# Mutating a minibinder against an archaeal demethylmenaquinone methyltransferase

Our target was a demethylmenaquinone methyltransferase from Archaea, possibly a single domain of it.

Target sequence: MHKFDASRAGLLDNEERRKFLPPEDILRKIGVREDTIFADIGCGTGYFTIPAAKMAERGNVFAIDMQEDMLELLKKKISGEKNITIVSSTEDKIPLPGESVDIAFMANVLHEIDGDGTLREAHRILRHGGILVVVDWKKEKAEIGPPMEHRLSLKEAELKIKEVGLSPKDSFEIQPYHYCIVARK

Starting binder, 68 residues: QPLEDLTKEERARQFRRQLEQLEDLSEMFTRPARDAGDAARERQVQDEFAQRFKEFRERYEEADRKAQ

Modelled complex:
């Protein structure tokens, strides 16, 4: 059994994180429906995966991560959801077919990846008319979150999204620390 | 964690687990196309997974070489 210790600098438990990054509100706002096919890219231990699966009761959530230990911890957290599919990936290869998902979702991932491989795969797996959603840390000094040199401004993130052929259509703030970009295929 | 840093036994267990996952995904996407009679989609899915299986095996073969 693995126990997580909070990191010294900013690991928050899920209850405190929900106060500034409320998953159900965000998922509702981006249009998750009961029949949505949802890809949670960089899913970690399921912060968005589990709420998405509860909302998309007749759909499916692909919980995608390159870290096997994160996926193992997610498996332990699943308690009744039957529509979560665990997917091991590399940074630039997601083993799903092209045009197979409605929503590709990246929370706190874009600032940590090198190159455009993950974004190209998000583009590929989306159906025509599907959306990429990027949630990430504002490029502002804050008491928690990644170092400033790792952060992407809204405009920098939008440019990376455009470069792989997706079209940013909307954005909104998730105060105090995040933005959300919605981009169409 | 790089695959070559795992022990041979850990890597073999992970290989089997991930192979099973890849086989299950292949069937998950192939079956609806077959049931719908969509031969073009079925072939597309099969071809994409054939490539994924090839890449998967190559990753593990490379990791085995690096670990020696």
């Amino acid at each position: 059994m693995h126990k997580f210790d909070a990191s010294r600098a900013g690991l928050l438990d899920n209850e405190e994180r929900r106060k500034f990054l409320p998953p159900e509100d965000i998922l509702r706002k981006i249009g998750v429906r009961e029949d949505t096919i949802f890809a949670d890219i960089g899913c970690g231990t399921g912060y968005f995966t589990i709420p998405a699966a509860k909302m998309a009761e007749r759909g499916n959530v692909f919980a995608i991560d390159m870290q096997e230990d994160m996926l193992e911890l997610l498996k332990k957290k699943i308690s009744g959801e039957k529509n979560i599919t665990i997917v091991s990936s590399t940074e630039d290869k997601i083993p799903l077919p092209g045009e197979s998902v409605d929503i590709a979702f990246m929370a706190n991932v874009l600032h940590e990846i090198d190159g455009d491989g993950t974004l190209r795969e998000a583009h590929r797996i989306l159906r025509h008319g599907g959306i990429l959603v990027v949630v990430d840390w504002k490029k502002e000094k804050a008491e928690i979150g990644p170092p400033m040199e790792h952060r992407l401004s809204l405009k920098e993130a939008e440019l990376k999204i455009k470069e792989v052929g997706l079209s940013p259509k909307d954005s909104f703030e998730i105060q105090p620390y995040h933005y959300c970009i919605v981009a169409r295929k | 964690q790089p695959l070559e840093d795992l022990t041979k036994e850990e890597r073999a267990r992970q290989f089997r687990r991930q192979l099973e996952q890849l086989e299950d995904l292949s069937e998950m996407f192939t079956r609806p196309a077959r049931d719908a009679g969509d031969a073009a989609r079925e072939r597309q899915v099969q071809d994409e997974f054939a490539q994924r299986f090839k890449e998967f095996r190559e990753r593990y073969e490379e990791a085995d070489r690096k670990a020696q």

The site ran from the target's helical Glu68 and Glu72, across strands bearing Phe62 and Thr85 to Ser88, to a loop containing Lys93, Pro95, Leu96 and Pro97. Two binder helices lay against it.

Every structure and binding effect we will discuss was computed, and none was measured. We compared each mutant with the reference, the best design up to that point.

## Gln14Val/Leu25Phe/Arg41Lys/Glu55Pro

We began with Gln14Val/Leu25Phe/Arg41Lys/Glu55Pro, which was predicted to destabilize the complex severely. No reliable pose emerged. Leu25 had rested on the target's Val87 and Pro95, and Glu55 had paired with its Lys93. Crowding by phenylalanine and helix disruption by proline were both plausible causes.

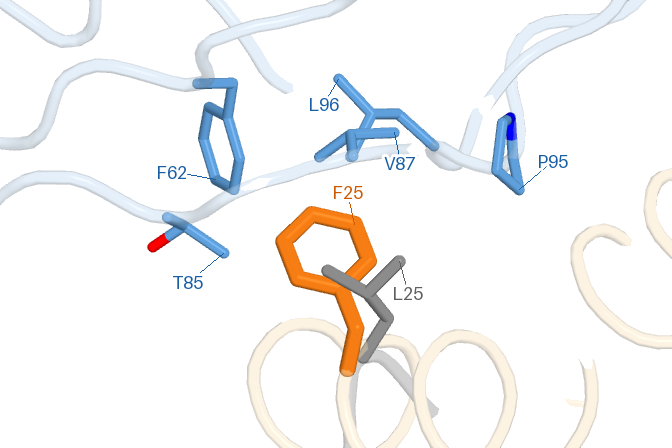
Leu25Phe overlaid on the reference pose near target Val87 and Pro95, with the old side chain gray, the new one orange and target residues blue. In every panel, a dashed line is a polar contact in that particular model; some don't hold up in repeat predictions, and the text doesn't count them.

## Gln18His/Leu25Phe/Met28His/Glu48Met

With Gln18His/Leu25Phe/Met28His/Glu48Met, predicted affinity fell steeply and the binder's placement became uncertain. The mutations put at risk Gln18's hydrogen bonds to target Glu68 and Ser88, and Glu48's salt bridge to target Arg124. Phe25 was a suspect again, though never tested alone.

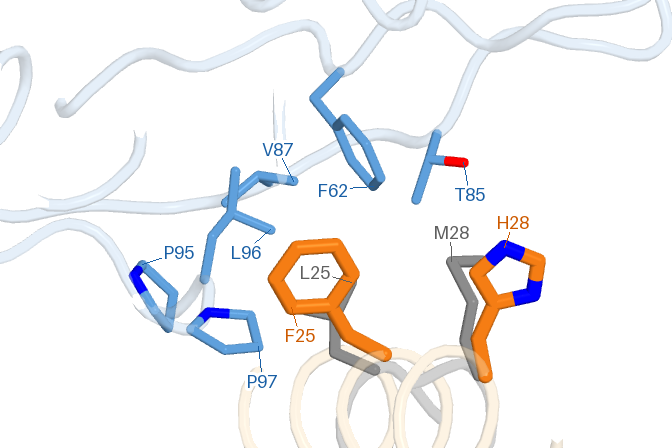
Leu25Phe and Met28His overlaid on the reference pose near target Phe62, Thr85 and Val87.

## Leu25Ala/Met28Tyr

Leu25Ala/Met28Tyr was computed to be favorable and became the reference. Ala25 gave up leucine's packing and only grazed the target's Thr85 and Leu96. Tyr28 kept methionine's contact with target Phe62 and exchanged Thr85 for Asn60.

The binder's Gln21 gained a hydrogen bond to target Glu68, while its second helix loosened around target Pro97 and Gly98. Perhaps a small residue beside a broad ring seated the first helix better, but neither mutation could be credited alone.

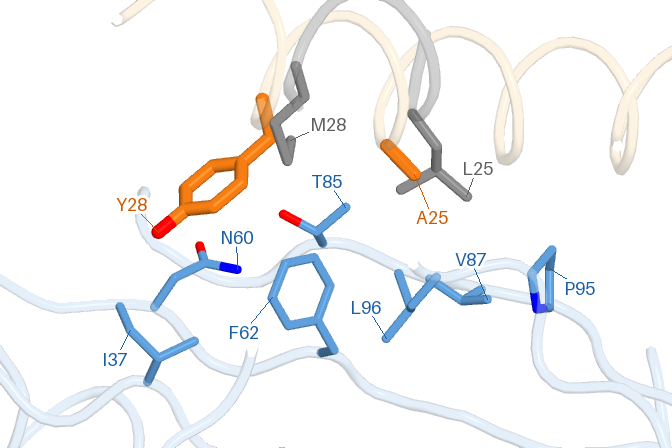
Met28Tyr and Leu25Ala with target residues including Asn60, Phe62, Thr85 and Leu96.

## Ala25Pro

Ala25Pro was expected to reduce affinity sharply, and it yielded no dependable pose. Alanine had offered little contact to lose, so the likelier problem was the backbone: proline lacks the amide hydrogen needed in mid-helix.

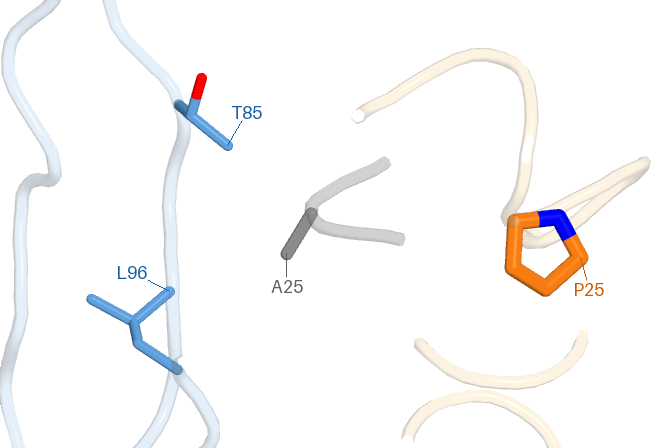
Ala25Pro overlaid on the reference pose beside target Thr85 and Leu96.

## Gln21Met/Arg52Ile

Gln21Met/Arg52Ile left predicted affinity about the same and was not kept. Met21 traded hydrogen bonds to target Glu68 and Ser88 for packing on Leu71, Ile86 and Ser88. In the second helix, Ile52 lay on the target's Pro95 and Leu96, losing arginine's backbone hydrogen bond but also its like-charge encounter with target Arg124. Gains and losses may have canceled.

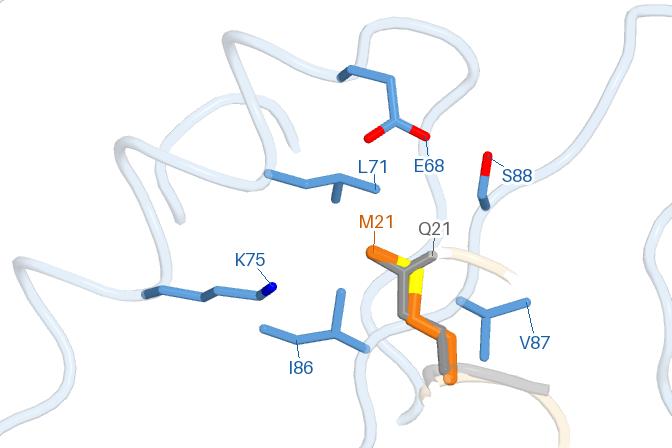
Gln21Met among target residues including Glu68, Leu71, Ile86 and Ser88.

## Tyr28Phe/Arg52Gln/Glu55Asp/Arg59Asn

Tyr28Phe/Arg52Gln/Glu55Asp/Arg59Asn was computed to be unfavorable. Phe28 kept tyrosine's partners, Asp55 kept the salt bridge to target Lys93, and Gln52 moved its hydrogen bond from target Leu96 to Lys93. However, Asn59 lost the target's Thr90, and the binder's Gln21 and Phe29 each lost a contact. Small losses may have added up.

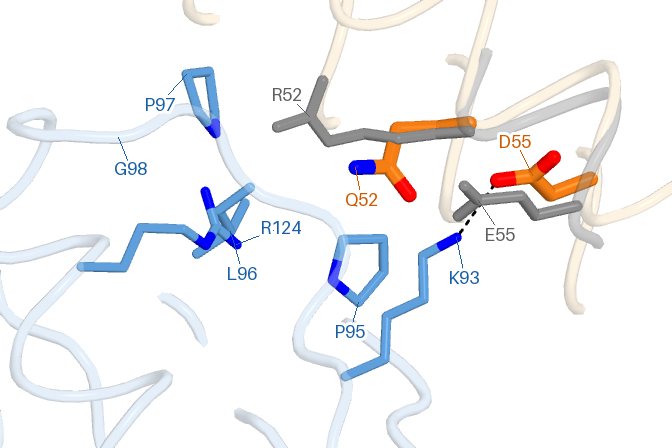
Arg52Gln and Glu55Asp near target Lys93, Pro95, Leu96 and Arg124.

## Arg17Tyr/Gln18Phe/Phe29Arg/Glu48Ala

For Arg17Tyr/Gln18Phe/Phe29Arg/Glu48Ala, predicted affinity plunged, with no trustworthy pose. Rings replaced the polar groups facing the target's glutamates, while a charge replaced Phe29, which had nestled among target Phe62, Leu96, Pro97 and Ser100. Either mismatch might have sufficed.

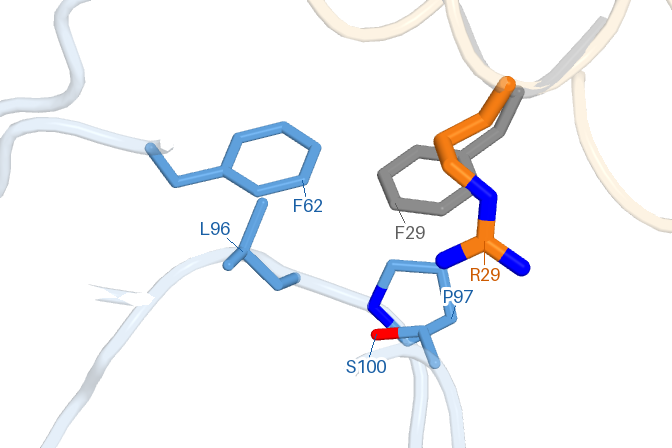
Phe29Arg overlaid on the reference pose near target Phe62, Leu96, Pro97 and Ser100.

## Gln18His/Gln21Glu

Gln18His/Gln21Glu was predicted to destabilize the complex greatly, leaving its geometry uncertain. Both glutamines had formed hydrogen bonds with the target's Glu68 and Ser88. A side-chain amide can donate such bonds, whereas a charged glutamate cannot and would probably repel Glu68.

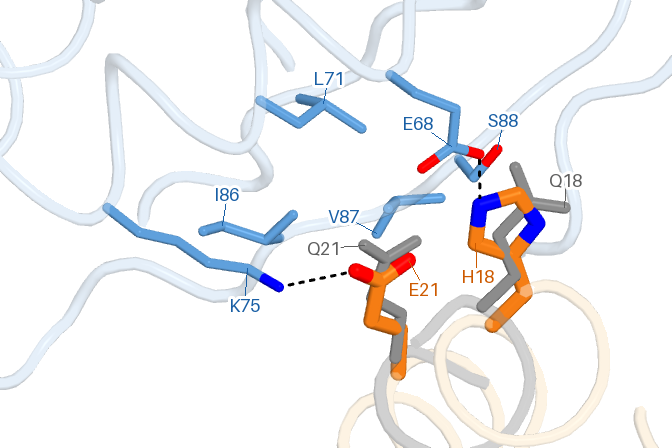
Gln21Glu and Gln18His near target Glu68, Ile86 and Ser88.

## Gln14Arg/Gln21Ile

Gln14Arg/Gln21Ile was computed to be highly unfavorable, and no convincing pose was found. Gln14 had leaned on target Glu68. Isoleucine could not make Gln21's hydrogen bonds, but the earlier methionine had lacked them too, so a branched shape may have been the difficulty.

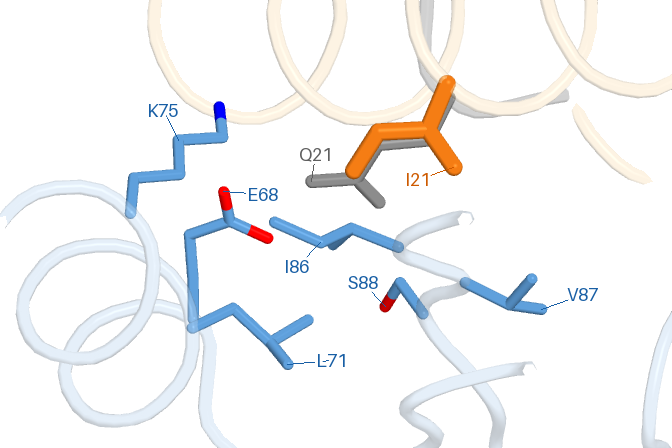
Gln21Ile overlaid on the reference pose near target Glu68, Leu71, Ile86 and Ser88.

## Arg17Phe

Arg17Phe alone was expected to reduce affinity drastically, and the binder had no well-defined placement. Arginine had lain against the target's Glu68 and Glu72, forming a salt bridge with the latter. A nonpolar ring presumably suited this acidic patch poorly.

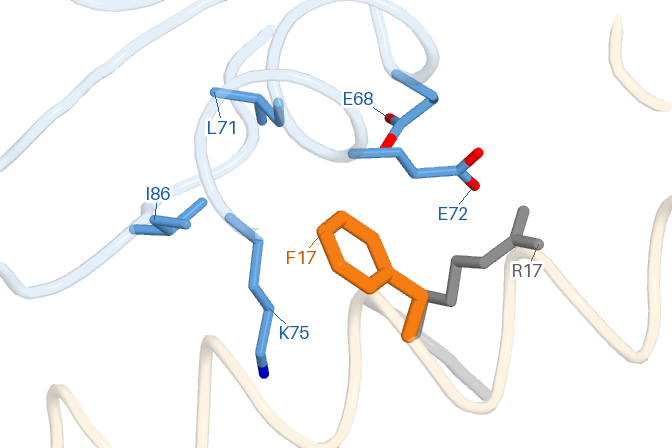
Arg17Phe near target Glu68, Glu72 and Lys75.

## Asp24Val

Predicted affinity fell with Asp24Val. Both side chains merely brushed target Thr85, and the binder's Glu48 even gained packing on target Pro97. The contacts did not explain this result.

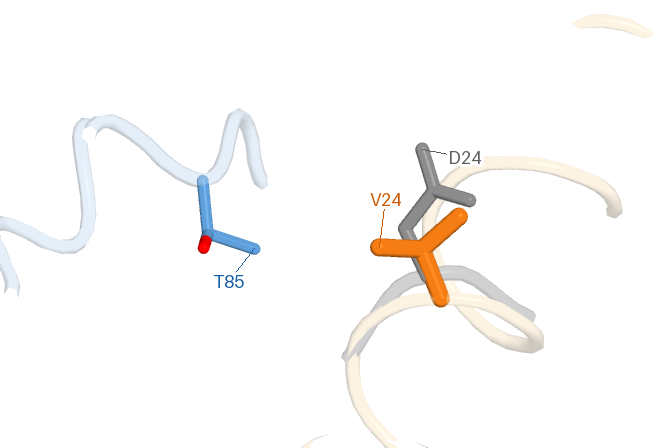
Asp24Val beside target Thr85.

## Arg17Lys/Phe29Glu

Arg17Lys/Phe29Glu was predicted to destabilize the complex, and the binder adopted another pose. Lys17 left the target's Glu68 and Glu72 for its Asp69 and Met70, while Glu29 found no lasting partner. Losing phenylalanine's nonpolar anchor may have let the binder move, although lysine could also have contributed.

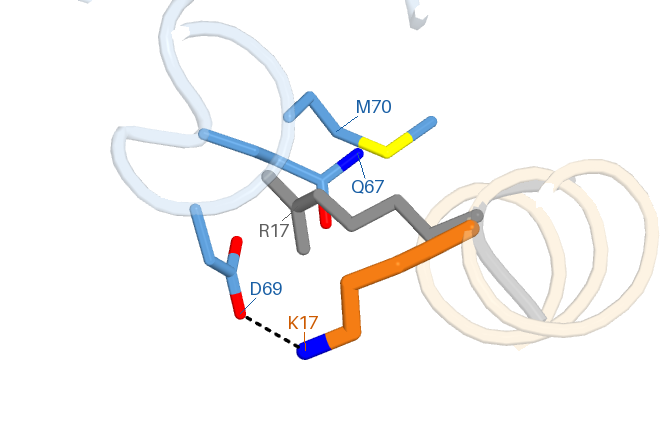
Arg17Lys near target Gln67, Asp69 and Met70, with the old binder overlaid on the new pose.

## Gln18Ser/Phe29Gln

Gln18Ser/Phe29Gln was computed to be strongly unfavorable and gave no reliable pose. Serine was probably too short to span the target's Glu68 and Ser88, and glutamine a poor substitute for the ring against its Phe62 and Pro97.

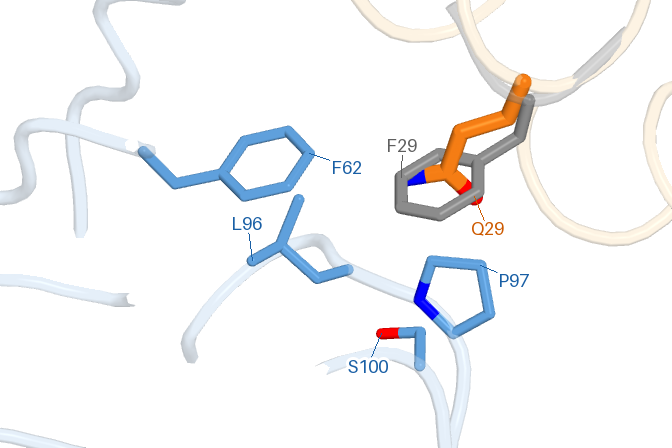
Phe29Gln overlaid on the reference pose near target Phe62, Leu96, Pro97 and Ser100.

## Glu48Lys/Glu55Tyr

Under Glu48Lys/Glu55Tyr, predicted affinity dropped heavily and the pose became doubtful. Glu48 had only skimmed target Pro97, but Glu55 had paired with target Lys93. Removing two acids and adding a base near the target's Lys93 and Arg124 probably upset the charge match.

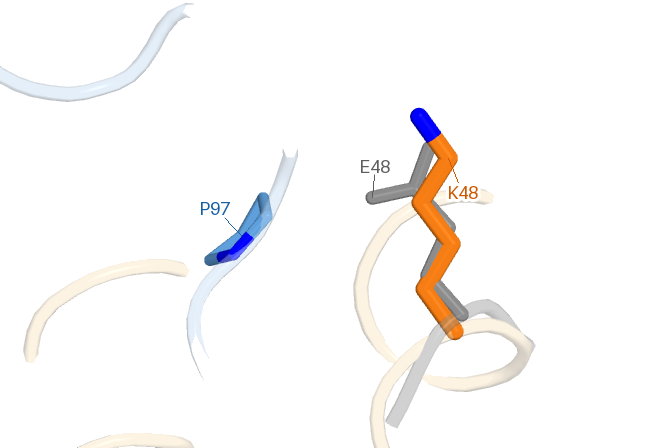
Glu48Lys overlaid on the reference pose beside target Pro97.

## Ala25Glu

Ala25Glu was expected to reduce affinity greatly. The binder took a different pose, in which Glu25 had no consistent contact. Alanine's snug spot by target Thr85 and Leu96 apparently could not accommodate a longer, charged side chain.

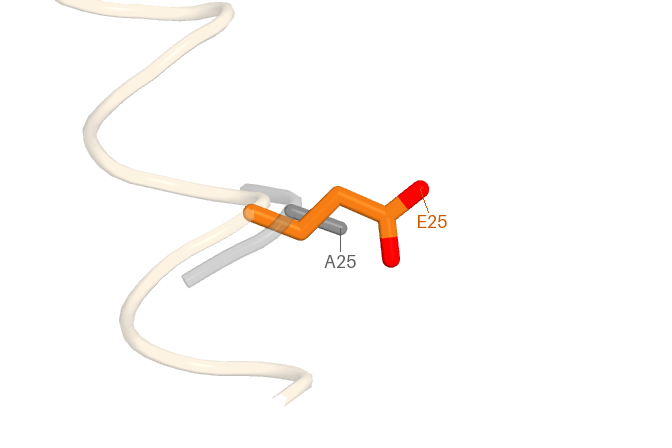
Ala25Glu, with the old binder overlaid on the new pose and no target residue close enough to draw.

## Arg52Phe

Arg52Phe was predicted to stabilize the complex and became the reference. The ring lay on the target's Pro95 and Leu96, giving up a backbone hydrogen bond but removing the positive charge near target Arg124. The binder's Gln18 and Glu48 also gained packing.

Isoleucine and glutamine had removed that charge without a net gain, albeit alongside other mutations. This suggested that the broad aromatic face mattered too.

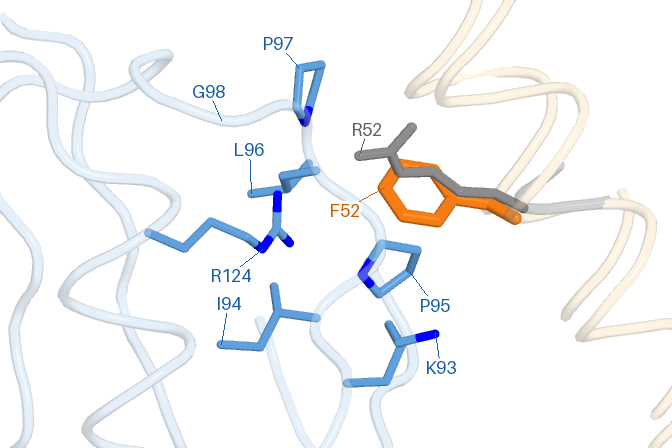
Arg52Phe near target Lys93, Pro95, Leu96 and Arg124.

## Arg41Phe

Arg41Phe was computed to be very unfavorable, with no credible pose. Arginine had no steady contact in this reference, so lost contacts offered no explanation. In the starting design, though, it had hydrogen-bonded to the backbone of target Gly98, which phenylalanine's ring could not do.

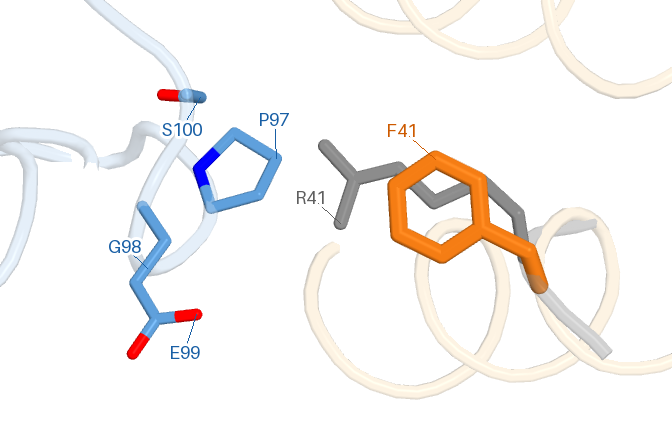
Arg41Phe overlaid on the reference pose near target Pro97, Gly98, Glu99 and Ser100.

## Lys8Pro/Gln14Arg/Pro32Lys/Tyr60Phe

Lys8Pro/Gln14Arg/Pro32Lys/Tyr60Phe was expected to enhance affinity and was kept. Binder positions 8 and 60 stayed clear of the target, Arg14 rested on target Glu68 as glutamine had, and Lys32 newly reached target Ile37.

The binder's Arg41 bonded to the backbone of target Gly98 and Glu99, and its Val45 returned to Pro97, although Phe29 and Arg59 each lost a contact. Removing Pro32 may have relaxed the first helix, but no mutation was isolated. Arg14's presence here pointed to Ile21 as the problem in Gln14Arg/Gln21Ile.

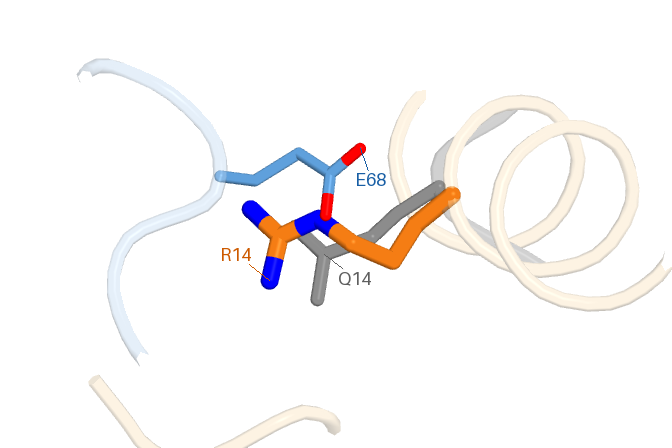
Gln14Arg beside target Glu68.

## The resulting design

That mutant was the best overall, carrying Lys8Pro/Gln14Arg/Leu25Ala/Met28Tyr/Pro32Lys/Arg52Phe/Tyr60Phe. Its predicted affinity rose far above the starting design's, and its interface was modelled with confidence.

Final binder: QPLEDLTPEERARRFRRQLEQLEDASEYFTRKARDAGDAARERQVQDEFAQFFKEFRERFEEADRKAQ

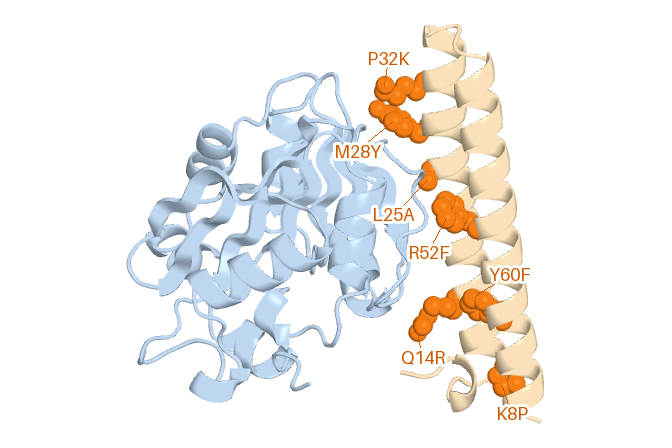
The final complex, with the target pale blue, the binder pale orange and side chains that differ from the start as orange spheres.

## What this target wants from a binder

Near the target's Glu68, Glu72 and Ser88, the predictions favored hydrogen-bond donors: binder Arg17, Gln18 and Gln21, with methionine possibly tolerable at 21. Over the target's Phe62 and its Pro95 to Pro97 stretch, they favored the rings of binder Tyr28, Phe29 and Phe52, with the unmutated Leu22 and Phe49 alongside and a small alanine at 25. Around the edge, the best model paired binder Glu48 and Glu55 with target Arg124 and Lys93, and binder Arg41 with the loop backbone.

The predictions disfavored proline or glutamate at binder position 25, valine at 24, and phenylalanine at 17 or 41. With less certainty, because these came in combination, they also argued against bulk at 25, polar residues at 29, replacing Gln18, glutamate or isoleucine at 21, and stripping the acids from 48 and 55.